User: Which surface of the target, an iron-chelate-transporting ATPase from Thiomicrospira, does this 79-residue minibinder cover?

Target: MVISVENFNLTLDGTAVLCEITVEIKAGELFVILGPNGAGKSSLLKVLAGEFEAYKSAVEFHGRPLSSYSPRELAQLRAVMPQAVHLDFPFLVEEVVSMAVLHANKAESQQRVAEALALFDVSHLAHRNYLTLSGGEQQRVQLARVVAQILHVAQQAKQSGGLPPLLLLDECTSSLDLAHQQQVFQVLRRMARDYGMSVIAVLHDLNLASQYADRALLLSEGKTYQQGQVHQVLTQQTIEAVYQTPVDIIDRPGAWPIIVPR

Starting binder: SSKLDELEKVWKGLPNKEPALFVLNKMKDIVKKDNSQEGMVKLVKDIHYFLMPEDQPKLVKDVKKIKDFDFEKFMKALQ

A model of the two together, with the target as the first chain:
Amino acid sequence: MVISVENFNLTLDGTAVLCEITVEIKAGELFVILGPNGAGKSSLLKVLAGEFEAYKSAVEFHGRPLSSYSPRELAQLRAVMPQAVHLDFPFLVEEVVSMAVLHANKAESQQRVAEALALFDVSHLAHRNYLTLSGGEQQRVQLARVVAQILHVAQQAKQSGGLPPLLLLDECTSSLDLAHQQQVFQVLRRMARDYGMSVIAVLHDLNLASQYADRALLLSEGKTYQQGQVHQVLTQQTIEAVYQTPVDIIDRPGAWPIIVPR
Amino acid sequence: SSKLDELEKVWKGLPNKEPALFVLNKMKDIVKKDNSQEGMVKLVKDIHYFLMPEDQPKLVKDVKKIKDFDFEKFMKALQ
């Protein structure tokens, strides 16, 4: 068990946003949070990230309340990619990524930056001004930054039996074309499998979830509609009930089911 | 002391201070030449972005106390 909440309720400004949520994420798991807009997806991710100070004690992280961790401990065990970012100053791409690894010596930092850039196919952009990048290029650079923060910890945990780290992503592929969406999720899946890293992602694309997720939580109006193995969660009945849109599920031999609007 | 000196005290007090110190060191000459409230707001905003999420609330709380810093403009820039 890496991170969890049990019978969790969130109220923001007097409005109930999440009601009676129980979710448990395992080591080495790609877990997705799904649901229509306004269902509470980003709010749940923010709860798990500890963004709401008053609610940190309700979140269990590696067997301890999230409130019991120092900021330095958390930065070493988990990384959070927010939904959107806008910079004003002209940083080089390599500098943007290096922000996640500045605690290491210079040679080690340079190696970790190079490794992260390569994972997301942005090594060729290393000396570019970040502000000149397309939205998709910027998104891949930001993924490189958050992965760089925890990749070394994941590698050490695998070798030494330490705590596997956690990656929290909010709509991390929204600006990417089909090929780069595939590449990002292939990297995330490999990191989960090879290093035991847990990944929690808020997604709107049900077909990316069908292809890559291990387990899913389907939210509706701040409540759990269903959770479990992704293909037990993503059915015609659940999707039609939650999204109020008719769909067909197309089974394919040797591949994940495809969800198409009808 | 100058606004940059007060901001440096804020940044040195952060638990994961290295990103803030890097940005300050790289951008301080550009911000000094600009010598404007807008330049200072942009600097603090980009630092906020590079901070670990755990440090962002402390930055916000501490910069609110800085005299002559346009805190309202900074908060709007985060939206």

Model: It covers the target's largely hydrophobic loop from Val85 to Phe91, the neighbouring helix bearing Glu95 and Met99, and a more polar patch around Pro71, Arg72 and Arg78. All structures and binding outcomes here are computed, with nothing measured.

User: Each step makes one substitution in the parent, the best binder so far. Lys26 lies against the target's Phe91 and forms a salt bridge with Glu95. Does leucine in its place weaken binding?

Model: Yes, predicted binding falls sharply. No reliable pose emerges, but a hydrophobic side chain may be a poor neighbour for the charged Glu95.

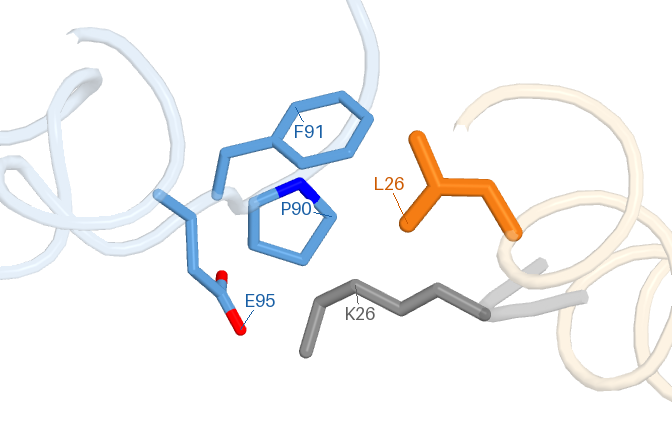
Leucine (orange) in place of Lys26 (gray), overlaid on the parent's pose, with target Pro90, Phe91 and Glu95 (blue). Throughout, dashed lines are the polar contacts of just the one model drawn; the text counts only contacts that most of the models share.

User: Pro57, in the binder's fourth helix, has no consistent target contact. Assess whether glutamine there damages binding.

Model: It doesn't; predicted binding improves greatly, and this becomes the parent. Gln57 hydrogen-bonds to the backbone of target Gly50 and Glu51, while binder Glu54 gains a salt bridge to target Lys56. The amide probably anchors a loop that proline cannot bond to.

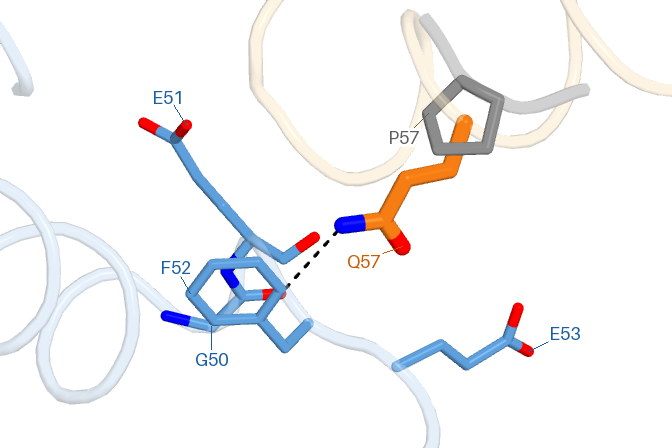
Glutamine in place of Pro57, with target Gly50 through Glu53.

User: The binder's loop residue Asn16 hydrogen-bonds to target Arg72 and the Pro71 backbone. What does glutamine in its place do to affinity?

Model: It reduces predicted affinity. Gln16 only grazes Arg72, and binder Glu18 loses its salt bridge to that arginine. The extra methylene likely pushes the amide out of register.

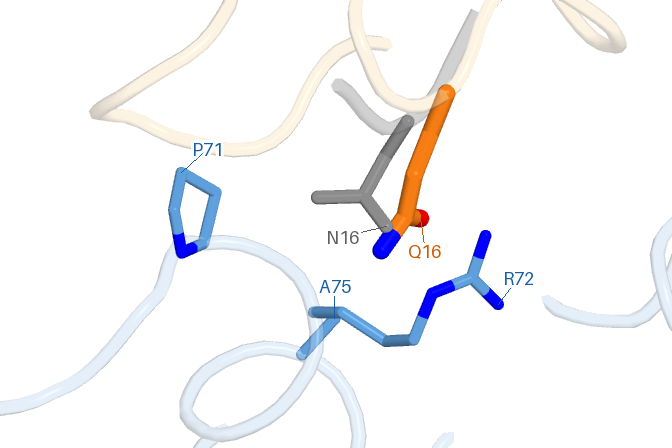
Glutamine in place of Asn16, with target Pro71, Arg72 and Ala75.

User: Asp46, in the binder's third helix, rests on target Leu87, Asp88 and Phe89, bonding to the backbone of the last two despite Asp88's like charge. Does histidine there weaken binding?

Model: No, modelled binding looks unaffected, and the parent keeps Asp46. Histidine bonds to Asp88's backbone and side chain but not to Phe89's backbone. Relief from repulsion may offset that lost bond.

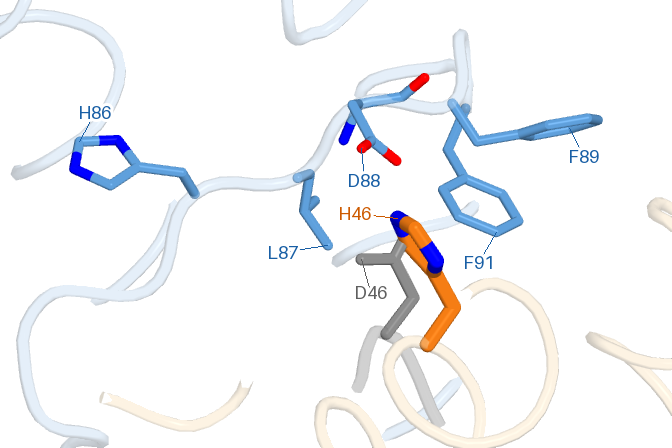
Histidine in place of Asp46, with target His86 through Phe89.

User: Glu54, in the fourth helix, forms salt bridges with target Lys56 and Arg78 and touches Pro71 and Leu74. Assess whether aspartate there damages binding.

Model: It does; predicted binding suffers. Both salt bridges survive, but the shorter side chain loses Leu74 and sits near the target's negative Glu53. Reach seems to matter alongside charge.

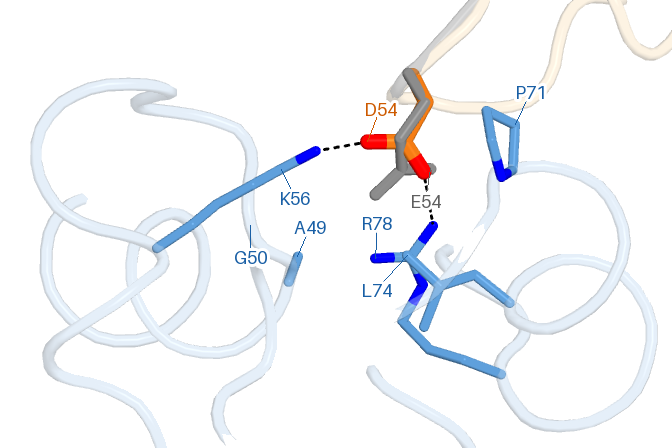
Aspartate in place of Glu54, with target Lys56, Pro71, Leu74 and Arg78.

User: Phe50, in the third helix, nestles among target Leu87, Phe91, Val96, Met99 and Arg145. What does asparagine in its place do to affinity?

Model: It greatly reduces computed affinity. The binder shifts, with Asn50 touching target Val85 and Leu87 and bonding to the His86 backbone. A small polar group presumably cannot fill the ring's hydrophobic pocket.

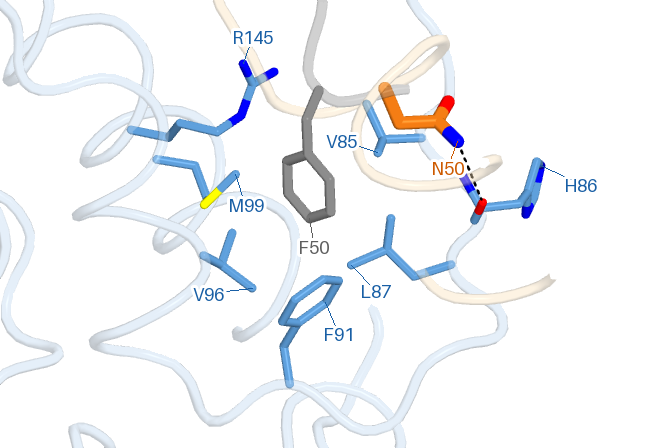
Asparagine in place of Phe50, with target His86, Leu87, Phe91, Val96 and Met99.

User: Does isoleucine in place of Glu54, the partner of target Lys56 and Arg78, weaken binding?

Model: Yes, severely in the prediction, which yields no dependable pose. Isoleucine cannot pair with either positive charge, a likely cause.

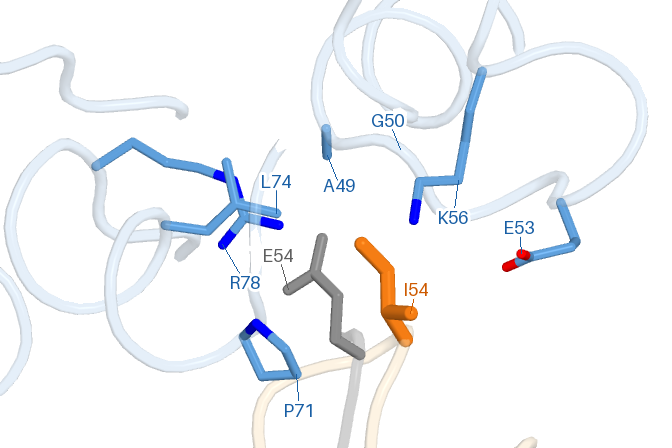
Isoleucine in place of Glu54, with target Glu53, Lys56 and Arg78.

User: Tyr49, in the third helix, lies on target Val85 and Leu87 and hydrogen-bonds to Gln142. Assess whether aspartate there damages binding.

Model: It does; expected binding suffers badly. Asp49 merely brushes target His86. Losing both the ring's packing and the hydrogen bond probably explains the drop.

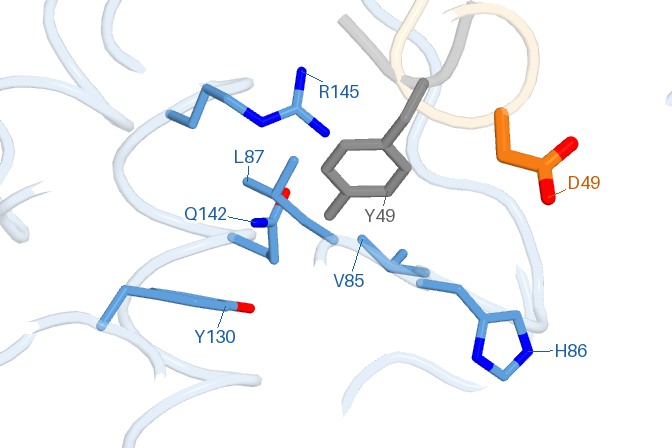
Aspartate in place of Tyr49, with target Val85, His86, Leu87 and Gln142.

User: Back in the second helix, Lys26 contacts target Phe91 and Glu95. What does isoleucine in its place do to affinity?

Model: It lowers predicted affinity. Ile26 hardly reaches Glu95, and the binder moves, losing contacts with target Pro71 and Arg72. As with leucine, a nonpolar group seems ill-suited here.

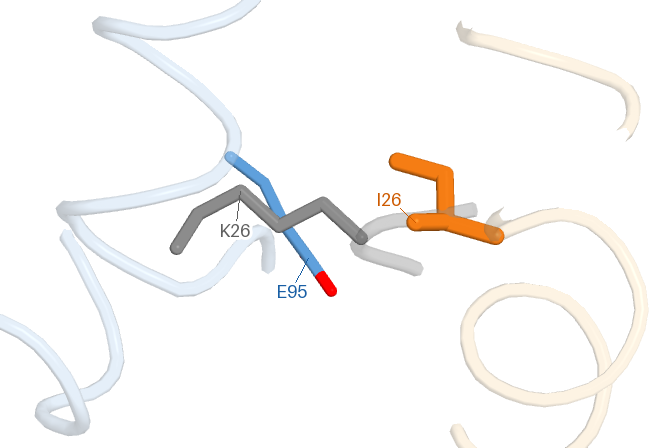
Isoleucine in place of Lys26, with the parent overlaid on the variant's pose beside target Glu95.

User: The adjacent Met27 leans on target Phe89 and Phe91. Does tryptophan in its place weaken binding?

Model: No, it strengthens predicted binding and joins Gln57 in the parent. Trp27 keeps both phenylalanine contacts and adds target Pro90. Its broad ring plausibly covers more of this hydrophobic loop.

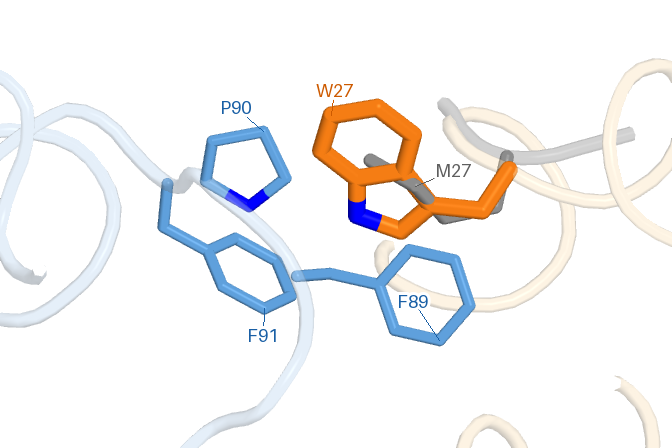
Tryptophan in place of Met27, with target Phe89, Pro90 and Phe91.

User: In this parent, Lys26 still meets target Phe91 and Glu95. Assess whether asparagine there damages binding.

Model: It doesn't; modelled binding holds about level, and Lys26 stays. Asn26 makes no lasting contact, and the binder repositions, gaining contacts with target Phe89 and Met99 while losing some with Pro71 and Arg72. The salt bridge thus looks dispensable here. Polarity may distinguish asparagine from leucine and isoleucine, though those were tried without Trp27.

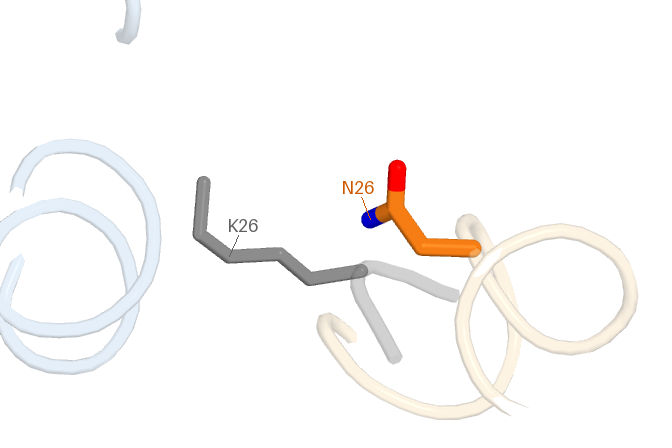
Asparagine in place of Lys26, with the parent overlaid on the variant's pose and no target residue near enough to draw.

User: Val23, also in the second helix, touches target Phe91 and Met99. What does leucine in its place do to affinity?

Model: It reduces expected affinity. Leu23 keeps both partners, but binder Phe22 and Lys26 lose their packing against Phe91. The larger side chain may crowd its neighbours away.

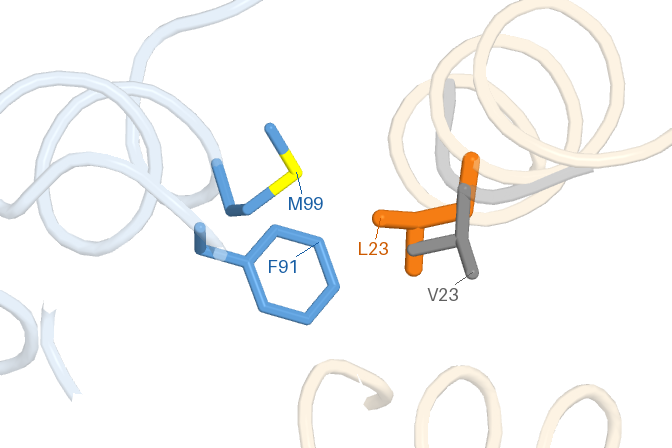
Leucine in place of Val23, with target Phe91 and Met99.

User: Trp27 spans target Phe89, Pro90 and Phe91. Does asparagine in its place weaken binding?

Model: Yes, predicted binding is far weaker. Asn27 hydrogen-bonds to target Glu95 but retains only Phe89 of those three. Asparagine, methionine and tryptophan together suggest that hydrophobic coverage is what counts here.

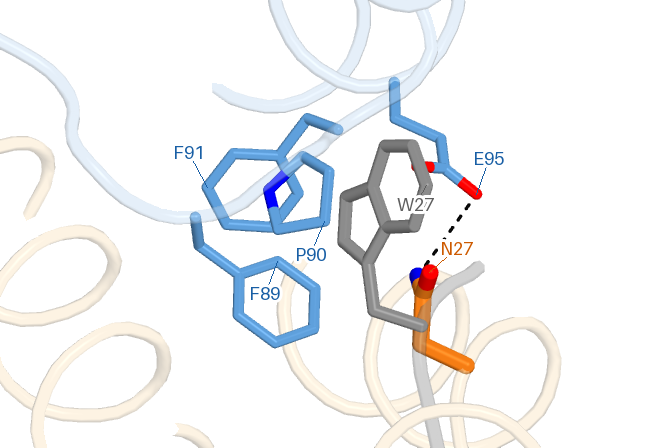
Asparagine in place of Trp27, with the parent overlaid on the variant's pose beside target Phe89, Pro90, Phe91 and Glu95.

User: Lys42, in the third helix, lies against target Asp88 and Phe89. Assess whether glutamate there damages binding.

Model: It does; computed binding suffers. Glu42 touches the same residues but brings a negative charge close to Asp88, so repulsion is the likely cost.

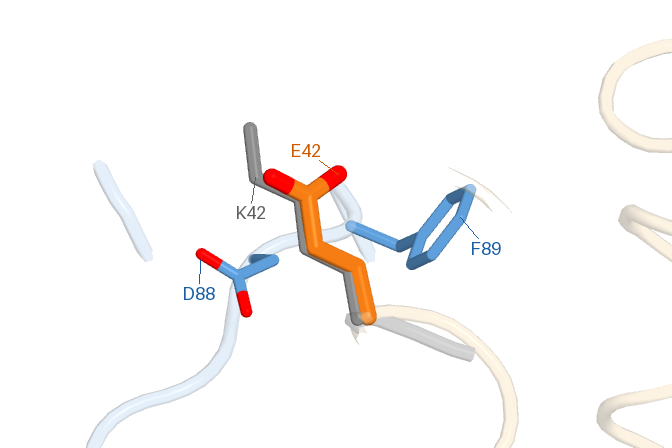
Glutamate in place of Lys42, with target Asp88 and Phe89.

User: Trp11, in the binder's first helix, makes no persistent target contact. What does alanine in its place do to affinity?

Model: It raises predicted affinity, and the substitution is kept. Ala11 has no regular contact either, and the only addition is binder Met52 touching target Pro71. The contacts don't readily explain the gain.

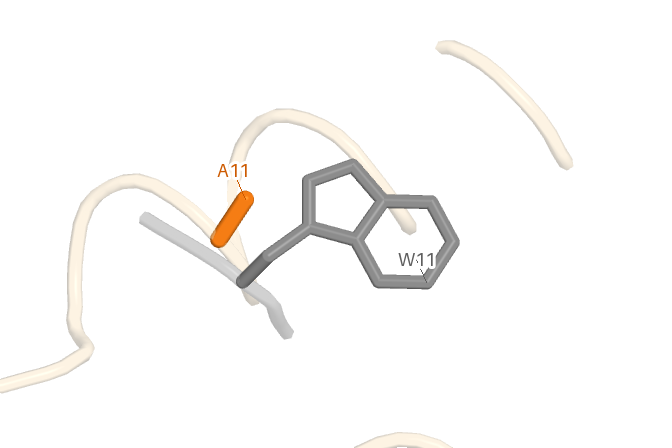
Alanine in place of Trp11, with no target residue near enough to draw.

User: Which design comes out best overall?

Model: The one carrying Ala11, Trp27 and Gln57. It is predicted to bind far better than the start, with a confidently modelled interface.

Its sequence: SSKLDELEKVAKGLPNKEPALFVLNKWKDIVKKDNSQEGMVKLVKDIHYFLMPEDQQKLVKDVKKIKDFDFEKFMKALQ

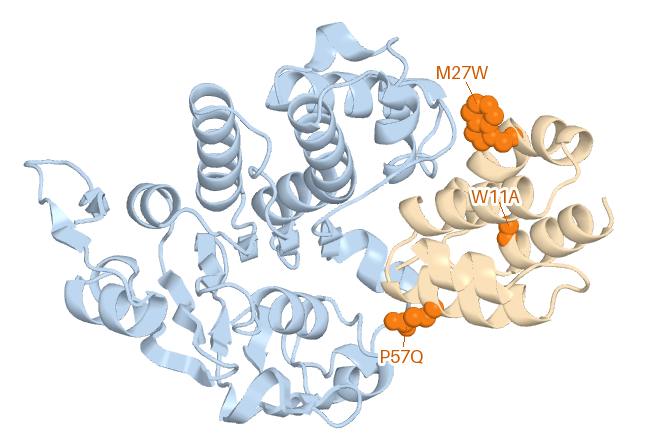
The whole complex, with the target pale blue, the binder pale orange, and the side chains of Ala11, Trp27 and Gln57 as orange spheres.

User: What does this target want from a binder?

Model: The predictions favor an aromatic centre: binder Phe50 in the pocket around target Leu87 and Met99, Tyr49 reaching target Gln142, and Trp27 across target Phe89 to Phe91, with a compact valine at binder position 23. Around it they favor polar groups of suitable length: Asn16 for target Pro71 and Arg72, Glu54 for target Lys56 and Arg78, and Gln57 for the target's backbone at Gly50 and Glu51. Alanine is preferred to tryptophan at position 11, for unclear reasons.

On the binder, the predictions tolerate histidine at 46 and asparagine at 26. They disfavor small polar replacements for the three central aromatics, leucine or isoleucine at 26, longer side chains at 16 and 23, a shorter or nonpolar one at 54, and a negative charge at 42 beside the target's Asp88.